Mutating a minibinder against a Bacillus DUF4352 protein

The target, a DUF4352 domain-containing protein from Bacillus: MFASSGSSTQESKSSGSSAKTTAAKTSEEKSNDDAKEKTEFGLNETADLDGTHITVTNVKKSMGNEYFKPNNGNEYVVATLNIENKSDKDISYNPLDFQIQNEDGQITHNTFGPSDDNDLSSGNLTPNGKVSGTITFETKKSKTYKVIYTPEFWNDKKITFNLK

The starting 77-residue binder: QYSTKFLFTQKQNGLYVVYLFDRDTHENEEVKASPRPFTKDEIYNLIKENGVTHYVDKKTGIVYYLEDGVLKERELQ

Predicted complex (target, then binder):
Amino acid sequence: MFASSGSSTQESKSSGSSAKTTAAKTSEEKSNDDAKEKTEFGLNETADLDGTHITVTNVKKSMGNEYFKPNNGNEYVVATLNIENKSDKDISYNPLDFQIQNEDGQITHNTFGPSDDNDLSSGNLTPNGKVSGTITFETKKSKTYKVIYTPEFWNDKKITFNLK
Amino acid sequence: QYSTKFLFTQKQNGLYVVYLFDRDTHENEEVKASPRPFTKDEIYNLIKENGVTHYVDKKTGIVYYLEDGVLKERELQ
């Protein structure tokens, strides 16, 4: 299950594992997570996939500006992400691991957009390392969106963040 | 025909990165990166070196542009 990205990533050895909720265990619910393999999360809920902790902390919509405009019928959706390495190995992260799904079930990758926030690029995190940044998507205007995290496309494991 | 290319700067993982971007085709090219914001002189040079007329700083909301060879500023709309 070794995914070599051409970077110094080491997360592939623990790939194939299901995510679990870690930060949601504090005082929200006293029970152990019913899904040691919980795969769906909301805003501000932390997913844990083999020690990679991912939280979507904010989502905003935009019709852009004079330089970045969505195609007709679309809008920009800007998600703010926190990623923390709670494993004992280096991990990699890449905005291409994230996609958005609109209400028609269409799935797209990120794009450049109007955001003035710190855009996320690819990189690596040593143990206990963390990064925050935004990912911009463009898709058909919808009432609700899903942000899908699939770091290992070959094994169909995915984490879904159900957003408003 | 009209120009659809411009430069923009955004902050990525603590760096200021400049892209040459075509807003119609969405083609892009990274042209420079810096741990610090670019100066007006650097912005002028980037505009000239890349054959464009406009430079959008997404962080500050300032558009830099050349008018008769002079670097000017306005707010992003």
């Amino acid at each position: 299950m070794f995914a070599s990205s051409g970077s110094s990533t080491q997360e592939s050895k623990s790939s194939g594992s299901s995510a679990k909720t870690t930060a949601a265990k504090t005082s929200e619910e006293k029970s152990n997570d019913d899904a040691k393999e919980k795969t769906e999360f909301g805003l501000n809920e932390t997913a844990d996939l083999d020690g990679t902790h991912i939280t979507v902390t904010n989502v905003k919509k935009s019709m852009g500006n004079e330089y970045f405009k969505p195609n007709n019928g679309n809008e920009y959706v800007v998600a703010t992400l926190n990623i923390e390495n709670k494993s004992d190995k280096d991990i990699s992260y890449n905005p291409l691991d994230f996609q958005i799904q609109n209400e028609d079930g269409q799935i797209t990758h990120n794009t450049f957009g109007p955001s003035d926030d710190n855009d996320l690029s690819s990189g690596n995190l040593t143990p206990n390392g963390k990064v925050s940044g935004t990912i911009t998507f463009e898709t058909k205007k919808s009432k609700t969106y899903k942000v899908i995290y699939t770091p290992e496309f070959w094994n169909d494991k995915k984490i879904t963040f159900n957003l408003k | 025909q009209y120009s659809t290319k411009f430069l923009f700067t955004q902050k990525q993982n603590g760096l200021y990165v400049v892209y040459l971007f075509d807003r119609d085709t969405h083609e892009n090219e990274e042209v420079k990166a810096s741990p610090r914001p670019f100066t007006k002189d650097e912005i002028y040079n980037l505009i000239k070196e890349n054959g464009v007329t406009h430079y959008v700083d997404k962080k500050t909301g300032i558009v830099y542009y050349l008018e008769d060879g002079v670097l000017k500023e306005r707010e992003l709309q």

The site is mostly loop. Target Y67, F68 and F112 present aromatic rings to the binder's strands, flanked by acidic E66 and a polar stretch around D119. All structures here, and all verdicts on whether binding rises, falls or holds, come from computation rather than measurement.

1. What K11->R + K59->H does, basically, is leave predicted binding as it was. Binder K11 makes a backbone-to-backbone hydrogen bond with target D119, whereas arginine only grazes N118 and D119. Loop residue 59 loses a marginal contact with target D116. Neither lysine seems essential, and the starting design remains the running best.

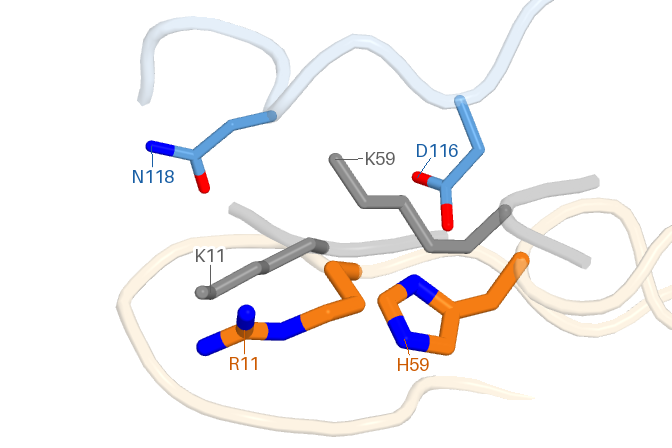
K11->R + K59->H near target D116 and N118, with old side chains gray, new ones orange and target residues blue. Throughout, dashed lines are the polar contacts of just the one model drawn; some don't hold up in repeat predictions, and the text doesn't count them.

2. The F8->T + K58->S + Q77->F mutant is predicted to bind worse than the running best and is dropped. It cannot be placed reliably, so we know only the old contacts: F8 against target F68 and F112, K58 hydrogen-bonded to the backbone of target G113 and S115, and Q77 against target E66. Small polar residues probably cannot replace the ring or the lysine's reach, but the three effects are inseparable.

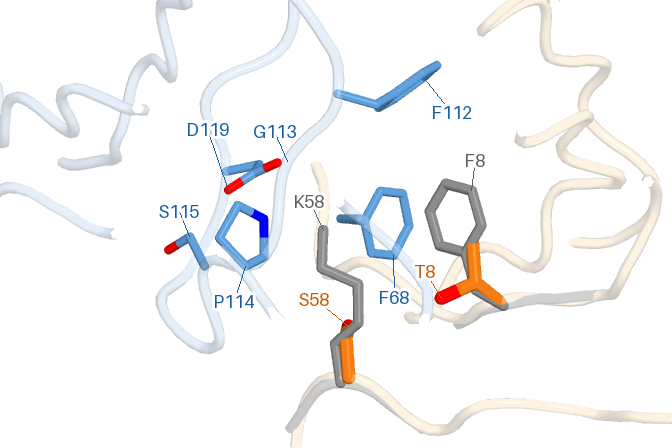
K58->S and F8->T, overlaid on the earlier pose, with target F68, F112, G113 and S115.

3. Bottom line on F21->V: poorer predicted binding, so the phenylalanine stays. From the binder's second strand, it lies against both target F68 and F112. The mutant has no dependable pose, but valine is presumably too short to bridge those rings.

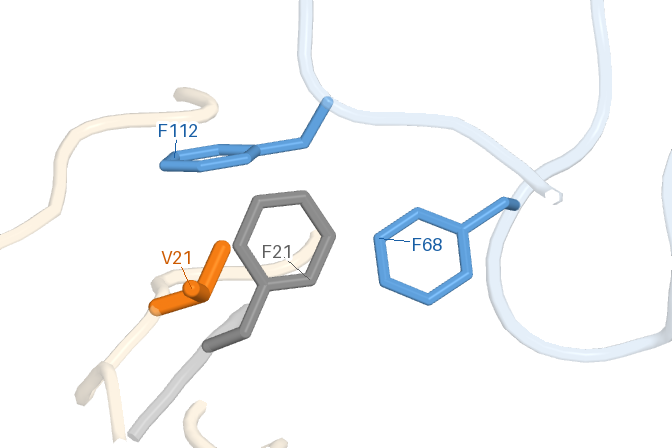
F21->V beside target F68 and F112.

4. The change is R74->N + L76->I, and the binder's modelled hold is neither tighter nor looser. Position 74 loses a salt bridge to target E66 and a hydrogen bond to Y67, while position 76 keeps target N65 but lets go of E66 and Y67. Either these contacts are worth little, or a new hydrogen bond from binder H26 to the target K69 backbone compensates. The running best stands.

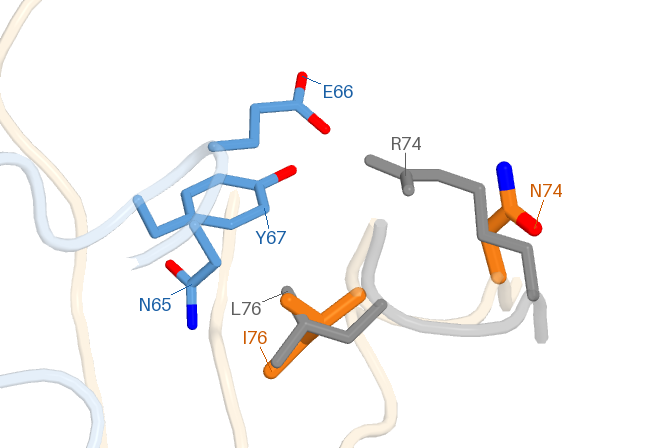
L76->I + R74->N with target N65, E66 and Y67.

5. Carrying H26->K, the modelled complex appears far more stable than the running best. On the binder's third strand, histidine only brushes target T111 and E138. Lysine forms a salt bridge with E138 and a hydrogen bond to the target K69 backbone, and its length and dependable positive charge probably explain the gain. Binder N13 also picks up the target S122 backbone. This is the new running best.

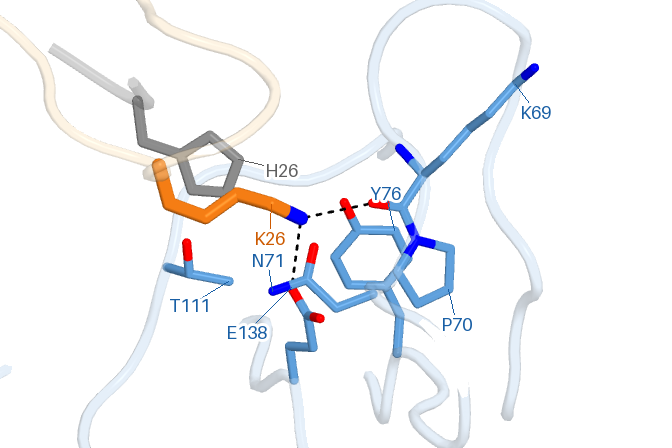
H26->K with target K69, N71, T111 and E138.

6. Owing to F6->L + V56->L + R74->Y, the complex is predicted to weaken sharply, and the mutant is discarded. No trustworthy pose emerges. All three original residues touch target Y67, and F6 also meets F68, so reshaping them together may spoil the fit around the tyrosine. Mutant 4 tolerates losing R74, though that says little about adding a bulky ring there.

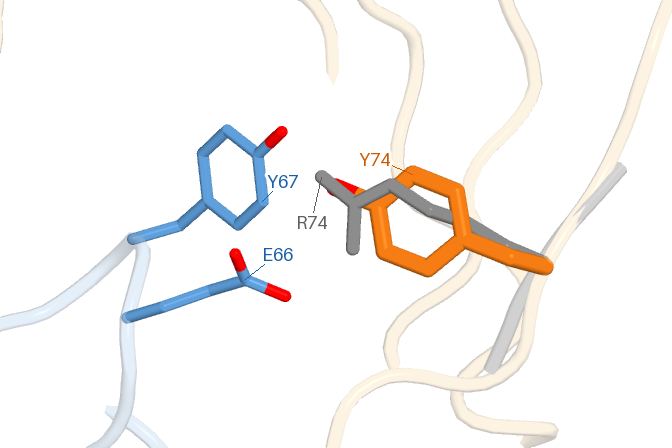
R74->Y, overlaid on the earlier pose, with target E66 and Y67.

7. What F8->L + E75->D does is greatly reduce predicted binding, so neither is kept. The contacts do not explain this well. Leucine still touches target F68 and F112, position 75 loses only a glancing contact with target E66, and binder Q12 and H54 even gain interactions. Perhaps leucine fits between the rings less snugly than phenylalanine.

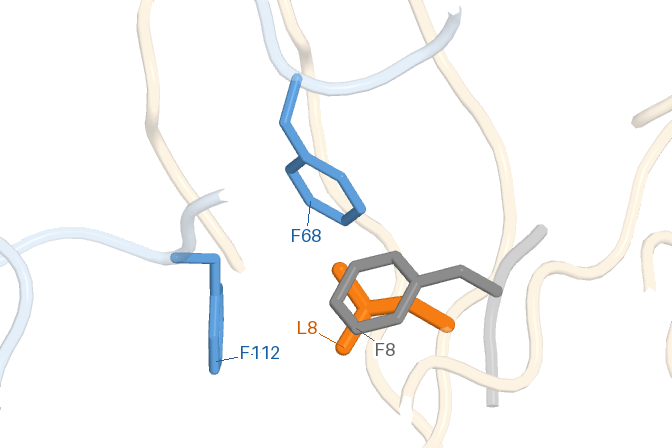
F8->L beside target F68 and F112.

8. Set against the running best, F8->V + Q10->F + N13->D is predicted to bind far worse and is rejected. Valine keeps target F68 but no longer reaches F112, which position 10 touches before and after. Aspartate still hydrogen-bonds to target S122, though it adds negative charge near an acidic loop. Binder R23 and L76 also lose packing around target N65 to Y67. Shrinking F8 is one plausible cause among several.

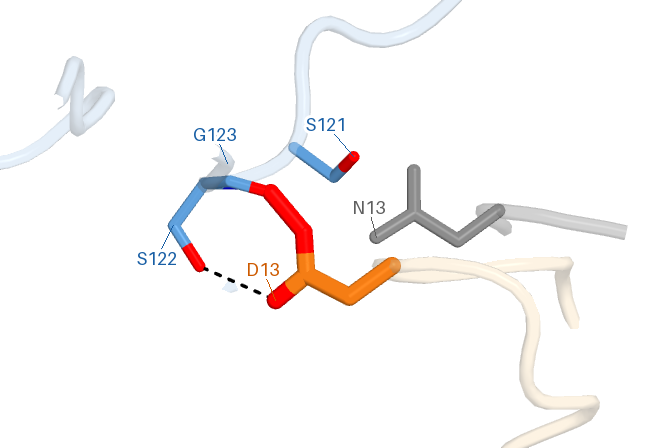
N13->D with target S121, S122 and G123.

9. Bottom line on Q12->E: predicted binding is essentially unaffected. Either residue merely skims target S121, so the new charge has little to act on. Binder N13 loses its hydrogen bond to the target S122 backbone at no evident cost. The running best keeps Q12.

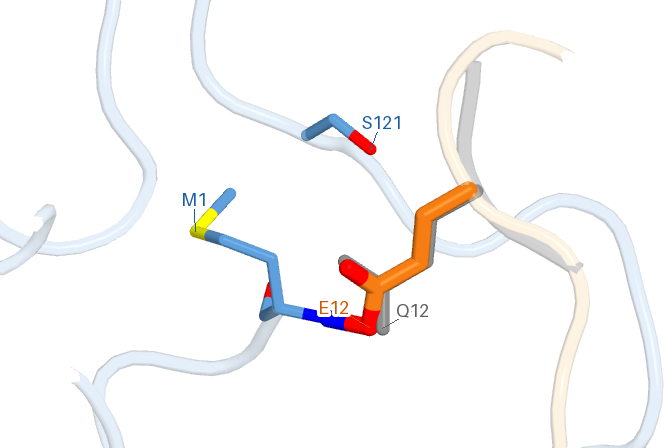
Q12->E, with the old binder overlaid on the new pose, near target M1 and S121.

10. With F6->Y + N13->L, the predicted hold is looser, and the pair is set aside. Tyrosine preserves the packing on target Y67 and F68 and adds a hydrogen bond to the Y67 backbone. Leucine trades the bond to target S122 for packing on S121. Since mutant 9 loses that bond harmlessly, the cost may instead lie in a greasy side chain at a polar site, or in burying the new hydroxyl.

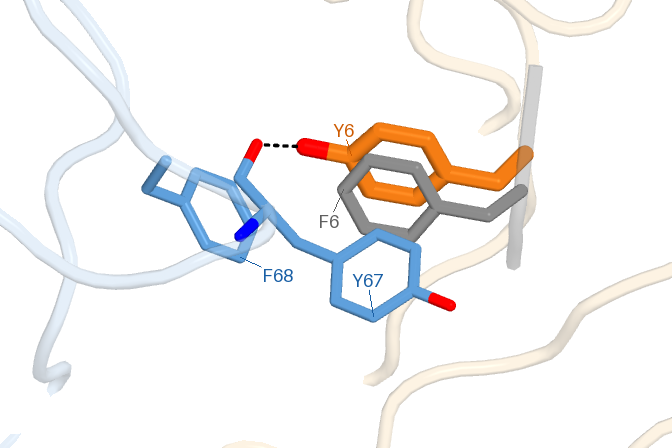
F6->Y beside target Y67 and F68.

11. Carrying F21->Y, the modelled complex appears about as stable as the running best. Tyrosine lies against target F68 and F112 just as phenylalanine does. Taken with the valine result, this suggests that the ring matters and the hydroxyl is merely tolerated. F21 stays.

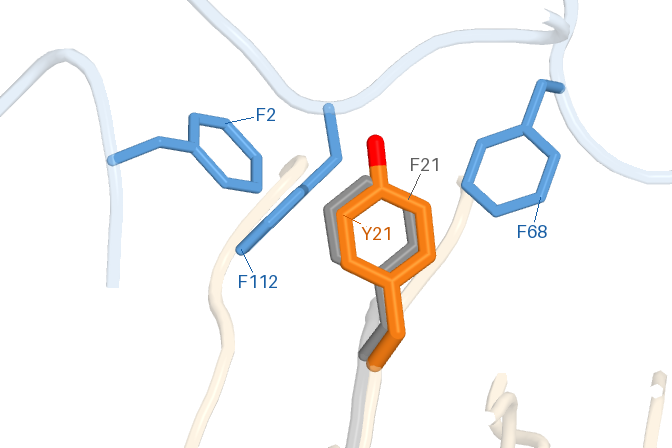
F21->Y with target F2, F68 and F112.

12. With K26->I + K58->N, the complex is expected to weaken severely, and both lysines are retained. The mutant has no reliable placement. Isoleucine cannot reproduce K26's bonds to target E138 and K69. Asparagine is probably too short to lie along target F68 and still reach the G113 and S115 backbone, as K58 does. How the damage divides is unknown.

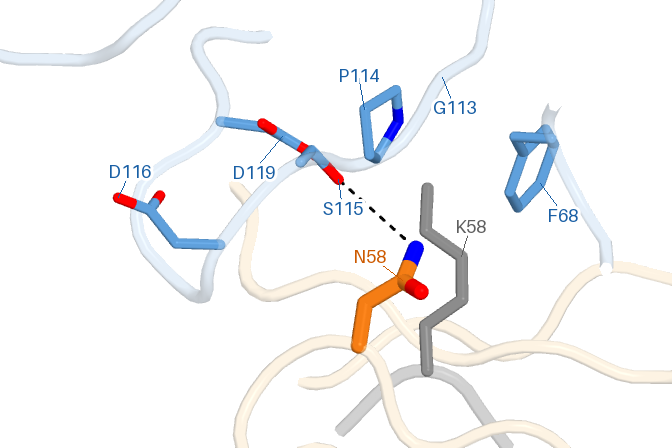
K58->N with target F68, G113, P114 and S115.

13. The effect of V56->T + Q77->L is to reduce predicted binding, so it is not adopted. Valine packs against target Y67, whereas the similarly sized but more polar threonine hardly touches it. Terminal leucine keeps the packing and backbone hydrogen bonding with target E66. That points to position 56, without proving it.

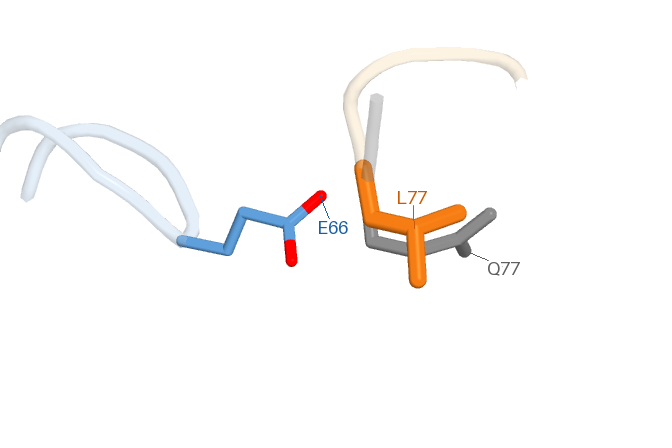
Q77->L beside target E66.

14. The N13->G + H54->D mutant is predicted to bind better and becomes the running best. Glycine gives up the bond to target S122 and hydrogen-bonds through its backbone to S121, perhaps helped by its flexibility. Aspartate, on the fourth strand, keeps histidine's packing on target Y67 and adds a hydrogen bond, a natural pairing for a carboxylate and a tyrosine. Binder Q10 also bonds to target D119. Either mutation could be responsible.

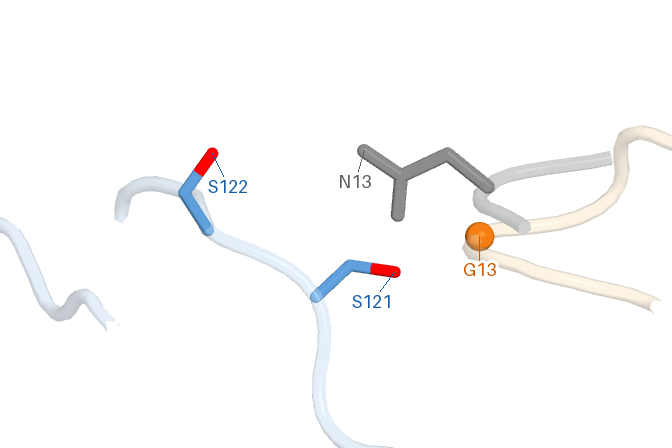
N13->G with target S121 and S122.

15. Bottom line on N28->A + N45->D + K59->V: improved predicted binding, and all three are kept. Alanine still packs against target F112, offering the ring a less polar neighbor. Helix position 45 has no steady target contact either way, and valine actually gives up K59's salt bridge to target D117. Meanwhile binder K11 and Q12 gain backbone hydrogen bonds to target D119 and N118, respectively. Better seating of that strand may underlie the gain, but no single mutation can be credited.

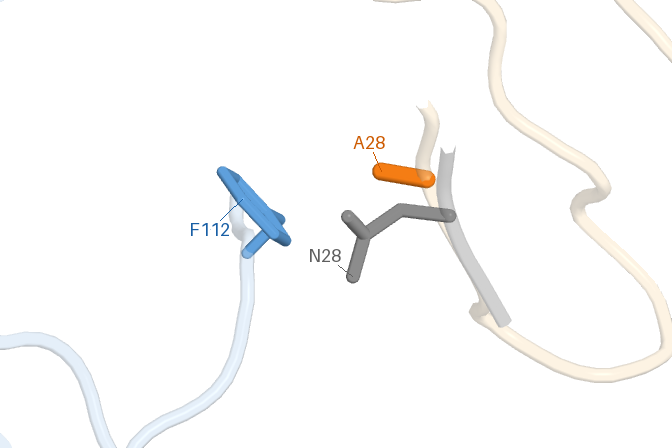
N28->A beside target F112.

This last mutant is the best overall. It carries N13->G + H26->K + N28->A + N45->D + H54->D + K59->V, has a confidently modelled interface, and is predicted to bind far better than the starting design.

Its sequence: QYSTKFLFTQKQGGLYVVYLFDRDTKEAEEVKASPRPFTKDEIYDLIKENGVTDYVDKVTGIVYYLEDGVLKERELQ

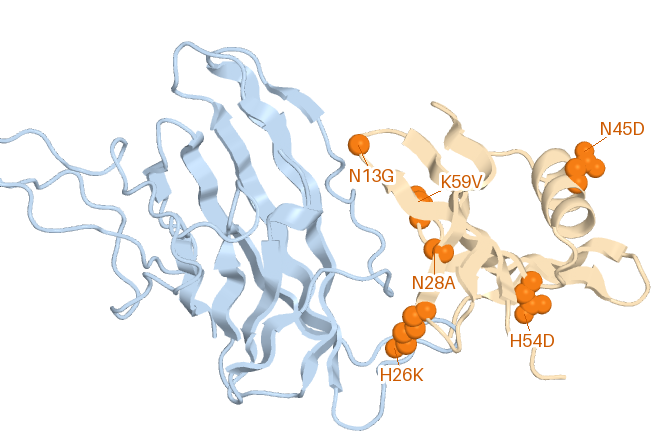
The final complex, target pale blue and binder pale orange, with side chains that differ from the start as orange spheres.

For this target, the predictions favor an aromatic core held by long lysines. Binder F6, F8 and F21 cover target Y67, F68 and F112. Position 21 accepts phenylalanine or tyrosine, while the case for F6 and F8 rests on combined mutations. Lysine at 26, reaching target E138 and the K69 backbone, is the clearest single gain, and K58 at the target G113 and S115 backbone looks worth keeping.

Around target Y67, the favored arrangement is nonpolar V56 with hydrogen-bonding D54. Binder residues 11 to 14 meet target N118 and D119 largely through backbone, with glycine at 13 in the best design. The salt bridges from binder 59 and 74 appear dispensable. The changes to avoid are shrinking the core rings, replacing lysine 26 or 58 with shorter neutral residues and, more tentatively, making 56 polar or putting leucine or aspartate at 13.